# Side-chain swaps in a minibinder against a DUF1788 domain-containing protein

The target is a DUF1788 domain-containing protein from the FCB group.

Target sequence: MTIKELDDKLNSPGFQDPENGDLFYNFFIYQYPADKEYDIRRQIQEFKANLIRPINYVDVLCLNLFEEFCNFLDQKKFLKHPSMLKYQLEKEQADPSKAQNTQDTLTRNAHSPEFVQFLHQRILDHVNIEDKYRRPYVFFYGVGSMFPYLRVNELLALYEDYNDTSRYKIIVFYPGHRENNSFRLFGTLPDNHTYRATLLINE

Starting binder: SELEEAAKEADAALASGDDDRAEKAFIDLYIKAVAAYAELEESGDDDDEEKRKQYYENSAKIRFYFLRKLRR

Every structure and outcome here reflects how a prediction model sees the interface, and none comes from an experiment.

## Step 1: Asp20 to Asn, Ile31 to Trp, Leu67 to Phe

These swaps leave the ranking about the same, so the starting design remains the current lead. On binder helix 3, Phe67 reaches target Phe66, Cys70 and Leu106 but gives up Leu89. On helix 2, Trp31 keeps target Ala34 and loses Phe186, while position 20 still only grazes target Tyr38. Gains and losses may cancel.

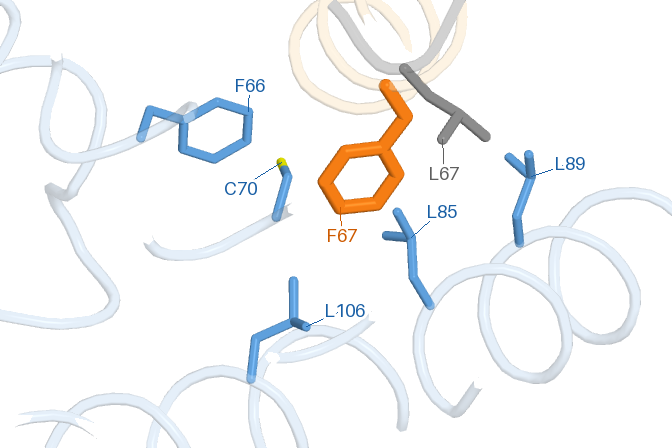
Leu67 to Phe, with the old side chain gray, the new one orange, and target Phe66, Cys70, Leu85, Leu89 and Leu106 blue. In every panel, a dashed line is a polar contact in that particular model; some don't hold up in repeat predictions, and the text doesn't count them.

## Step 2: Lys24 to Gln, Tyr30 to Phe, Arg63 to Leu

The result is a far poorer predicted binder and is dropped. On helix 3, Arg63 forms a salt bridge with target Glu92 and a hydrogen bond with Tyr149. Leucine can make neither and lies against target Phe66 and Leu106 instead. On helix 2, Phe30 lacks the hydroxyl that bonds to the target backbone, while Gln24 still rests on target Tyr38. Lost polar contacts are a plausible cause, though no swap is tested alone.

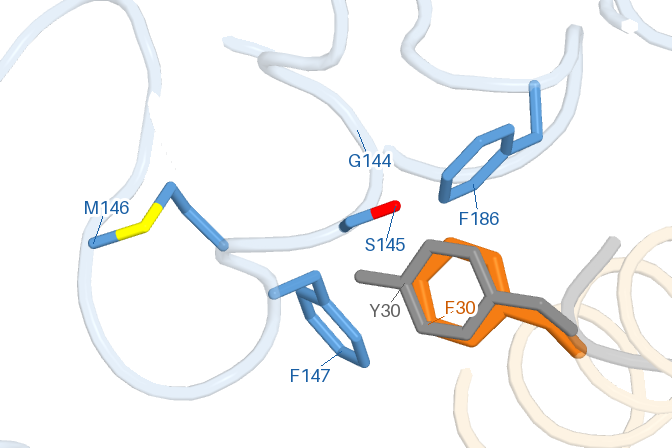
Tyr30 to Phe, with target Gly144, Ser145, Phe147 and Phe186.

## Step 3: Ile27 to Val, Val34 to Phe, Tyr56 to Phe

Predicted affinity holds about steady, and the current lead stays. Val27 covers the same target residues as isoleucine: Glu37, Tyr38 and Arg41. Further along helix 2, Phe34 trades target Leu189 for Ser145. On helix 3, Phe56 keeps target Gln100 and Gln103 and adds Ala99. Much of the packing survives, which may explain the tie.

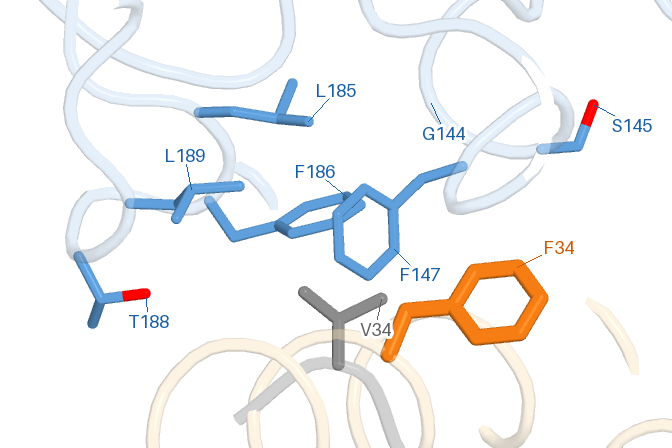
Val34 to Phe, with target Ser145, Phe147, Phe186 and Leu189.

## Step 4: Tyr30 to Trp

Tryptophan at position 30 ranks about level with the current lead and is not kept. Tyrosine hydrogen-bonds to the backbone of target Gly144, Ser145 and Phe147. Tryptophan retains only the Phe147 bond and stops touching target Phe186, so tyrosine's full set of contacts appears dispensable.

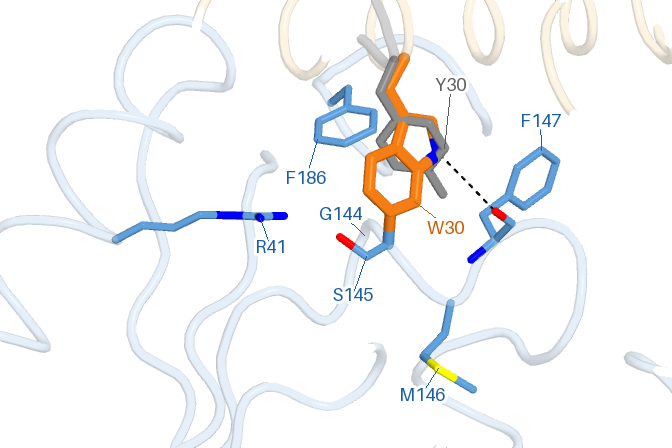
Tyr30 to Trp, with target Gly144, Ser145, Phe147 and Phe186.

## Step 5: Glu23 to Arg, Arg63 to Ala, Leu70 to Phe

Predicted affinity falls sharply, and the swaps are discarded. Ala63 is too short and nonpolar to replace arginine's bonds to target Glu92 and Tyr149. Arg23 only brushes target Tyr38, where glutamate sits snugly, and Phe70 keeps target Glu67 but loses Cys70. Removal of Arg63 is the feature shared with step 2, making it the main suspect.

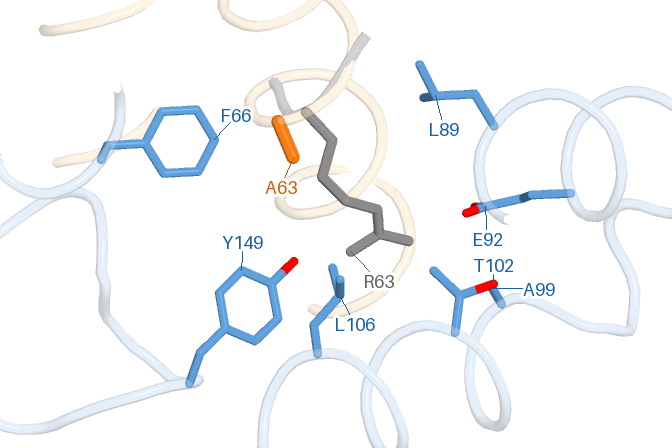
Arg63 to Ala, with target Leu89, Glu92, Thr102 and Tyr149.

## Step 6: Ala38 to Val

By the score, valine at position 38 is about equal to alanine, and the current lead stands. Both side chains reach from helix 2 to target Thr188 and Leu189. The extra bulk seems to fit, but finds no new partner.

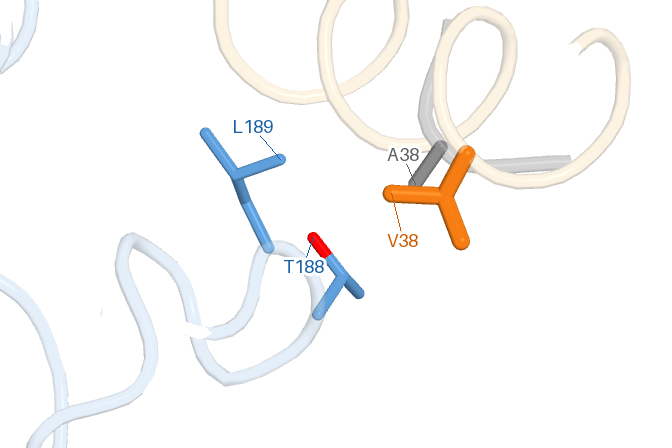
Ala38 to Val, with target Thr188 and Leu189.

## Step 7: Phe64 to His

Histidine at position 64 gives a better predicted binder, which becomes the current lead. Phenylalanine on helix 3 lies against target Leu89, Glu92 and Gln93, a partly polar surface. Histidine preserves the packing with Leu89 and Gln93 and adds a hydrogen bond to Glu92. Nearby, binder Tyr56 gains target Ala99, and binder Ala60 meets Glu92.

Because the swap is made alone, it earns the credit. The likely reason is that histidine still offers a flat ring while giving the target's carboxylate a polar partner.

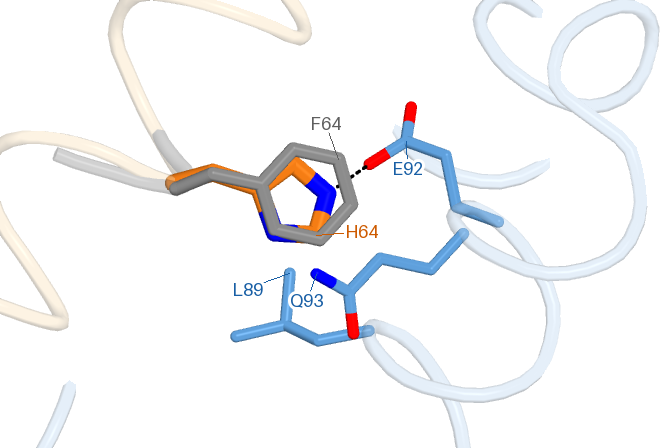
Phe64 to His, with target Leu89, Glu92 and Gln93.

## Step 8: Ser59 to Leu

With leucine at position 59, predicted affinity is essentially unchanged, and serine stays. On helix 3, serine only skims target Gln103, whereas leucine settles against Pro148. Binder Lys69 also ends up near target Arg42, and repulsion between these positive charges might offset the added packing.

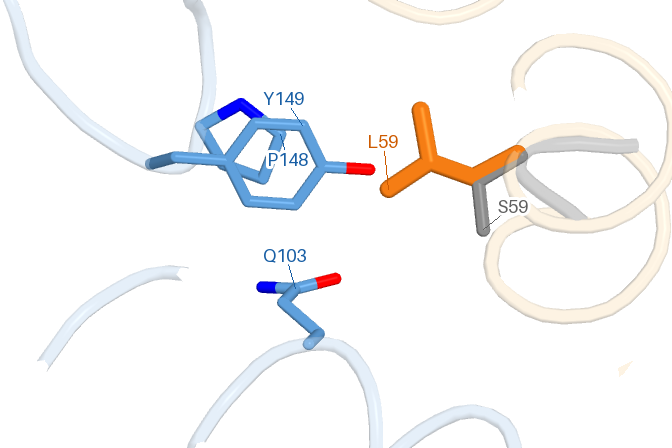
Ser59 to Leu, with target Gln103, Pro148 and Tyr149.

## Step 9: Lys61 to Glu

This charge reversal ranks about the same as the current lead and is not carried forward. Neither side chain at this helix 3 position makes lasting contact with the target, which probably explains the indifference.

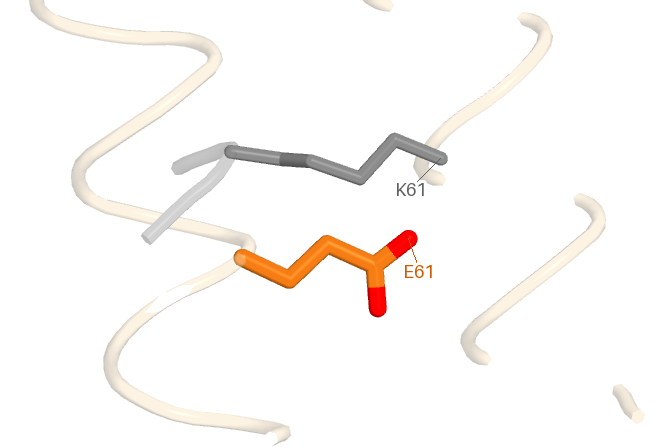
Lys61 to Glu, with no target residue near enough to draw.

## Step 10: Asn58 to Asp, Lys61 to Glu, Tyr65 to Phe

The combination is far inferior by the score and is set aside. None of these helix 3 positions touches the target steadily, before or after. Elsewhere, binder Ala60 leaves target Glu92, and binder Arg71 loses a salt bridge with target Asp74. The contacts do not readily explain so large a drop.

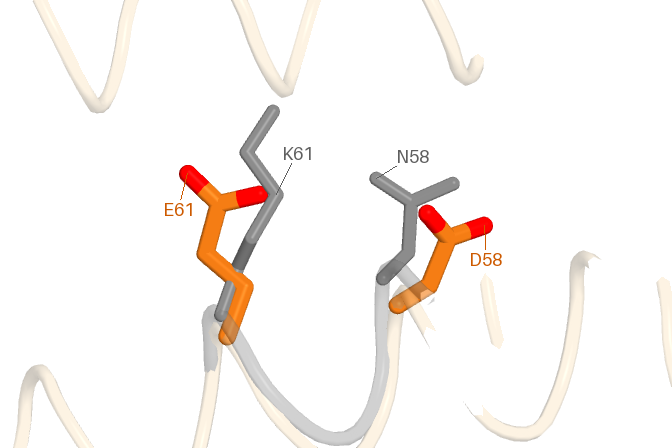
Asn58 to Asp and Lys61 to Glu, with no target residue near enough to draw.

## Step 11: Ala35 to Asn

Asparagine at position 35 ranks lower, so alanine stays. Both sit on helix 2 against target Thr188, and asparagine even adds a hydrogen bond to it. An amide must shed water to enter an interface, and that cost may exceed what the new bond returns.

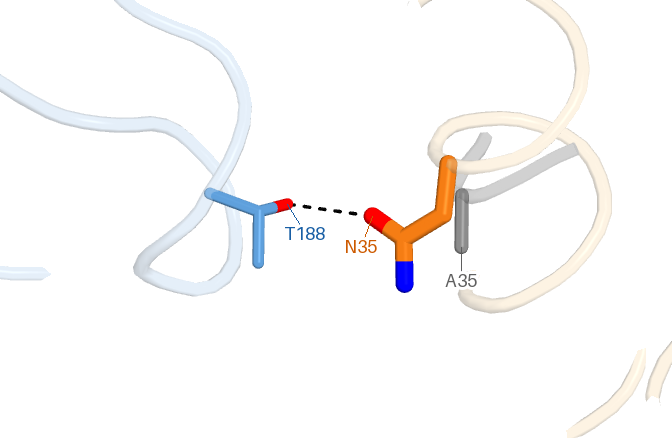
Ala35 to Asn, with target Thr188.

## Step 12: Tyr30 to Lys, Tyr56 to Phe, Asn58 to Asp

Predicted affinity rises, and all three swaps join His64 in the current lead. Going into this step, Tyr30 hydrogen-bonds to target Glu37 and Arg41. Lys30 instead runs along target Ser145, Phe147 and Phe186 and bonds to the Phe147 backbone, an arrangement that suits a long carbon chain with a polar tip. Phe56 keeps tyrosine's contacts with target Ala99, Gln100 and Gln103, while Asp58 has no steady target partner.

No swap can be credited separately. Asp58 and the lost Ala60 and Arg71 contacts of step 10 all recur here, so they seem insufficient to explain that earlier drop.

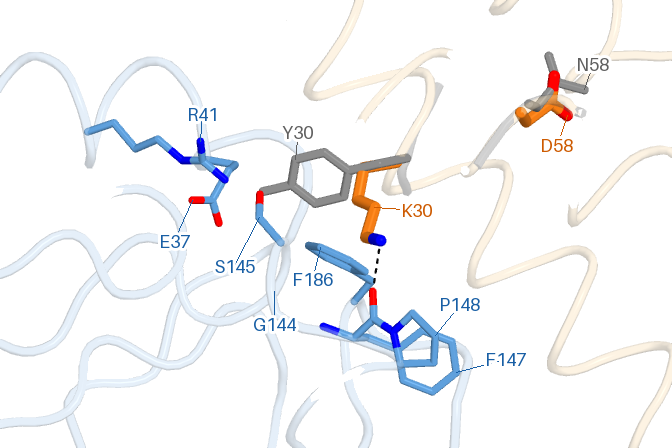
Tyr30 to Lys and Asn58 to Asp, with target Glu37, Arg41, Ser145, Phe147 and Phe186.

## Step 13: Lys24 to Trp, Tyr55 to His, Arg71 to Lys

The variant is a comparable predicted binder, and the current lead is retained. On helix 3, His55 keeps target Phe147 and adds Pro148 and a hydrogen bond to Gln103. Lys71, however, lacks arginine's salt bridge with target Glu90. Trp24 rests on target Tyr38, as lysine does. The changes at opposite ends of helix 3 may balance out.

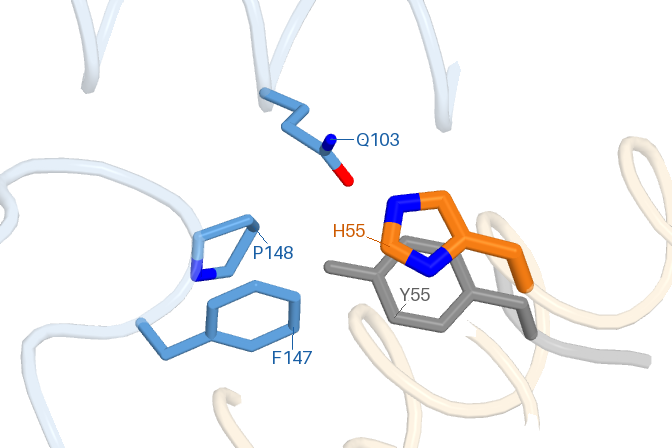
Tyr55 to His, with target Gln103, Phe147 and Pro148.

## Step 14: Lys30 to Gly, Phe56 to Pro, Leu67 to Ala

The ranking hardly moves, and the swaps are not adopted. Gly30 loses the bond to target Phe147, Pro56 keeps only target Ala99, and Ala67 merely grazes target Leu89. Binder Arg68 gains a hydrogen bond to target Gln93, but the contacts do not explain why so much trimming is tolerated. The result cautions against treating Lys30 or Phe56 as essential.

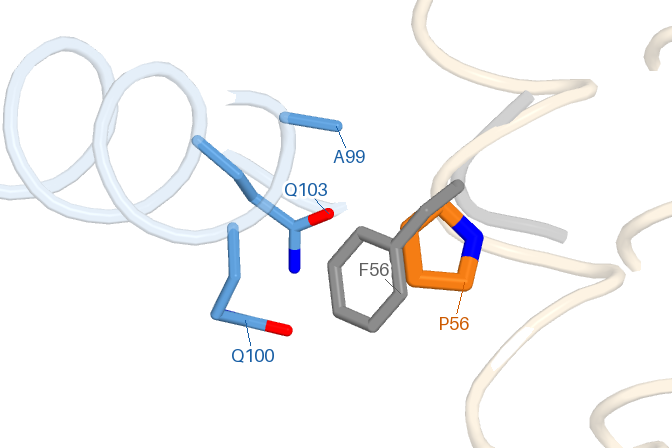
Phe56 to Pro, with target Ala99, Gln100 and Gln103.

## Step 15: Ile27 to Val, Arg63 to Glu, Phe66 to Ala

Together these make a poorer predicted binder, which is dropped. Glu63 still hydrogen-bonds to target Tyr149 but puts a negative charge beside target Glu92, which also loses its bond with binder His64. Binder Ala66 keeps target Phe66 but no longer reaches Glu67 or Cys70, and Val27 loses target Tyr38. Both charge repulsion and thinner packing could contribute.

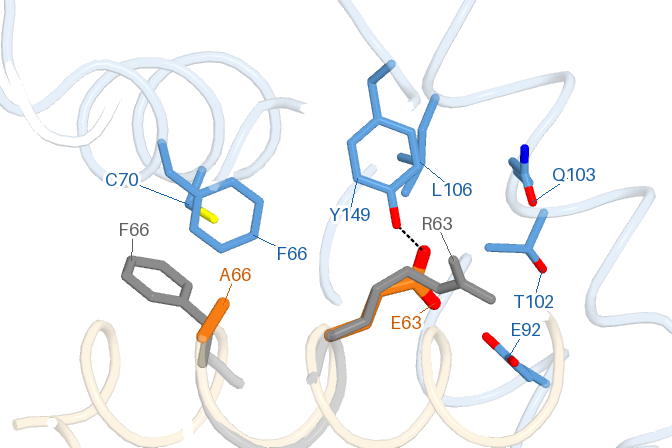
Binder Arg63 to Glu and Phe66 to Ala, with target Phe66, Cys70, Glu92, Leu106 and Tyr149.

## The final design

The best design overall comes from step 12 and carries Tyr30 to Lys, Tyr56 to Phe, Asn58 to Asp and Phe64 to His. It ranks far higher than the start, and its interface is predicted with confidence.

Final binder: SELEEAAKEADAALASGDDDRAEKAFIDLKIKAVAAYAELEESGDDDDEEKRKQYFEDSAKIRHYFLRKLRR

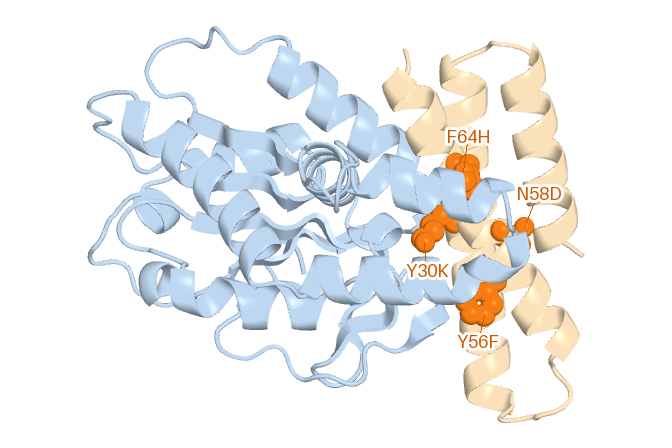
The final complex, with the target pale blue, the binder pale orange and the side chains that differ from the start as orange spheres.

## What this target wants from a binder

On helix 3, the predictions favor polar partners for target Glu92: arginine at position 63 and histidine at 64. His64 is the only improvement traced to a single swap. Every design lacking Arg63 ranks lower, although each carries other swaps too. Around this pair, binder Phe56, Phe66 and Leu67 supply packing and Arg71 pairs with target Glu90, though positions 56, 67 and 71 accept alternatives in the combinations tried.

On helix 2, the favored design places nonpolar side chains at 27, 31, 34, 35 and 38, along with Tyr37, against a target surface that includes Tyr38, Phe147, Phe186, Thr188 and Leu189. Designs with extra bulk at binder positions 31, 34 or 38 show no gain. Position 30 holds a lysine bonded to the target backbone, but designs with tryptophan or glycine there also hold their rank.

The predictions argue against a nonpolar or acidic residue at binder position 63, asparagine at 35, and the combination of Asp58, Glu61 and Phe65, even though that trio makes no steady contact with the target.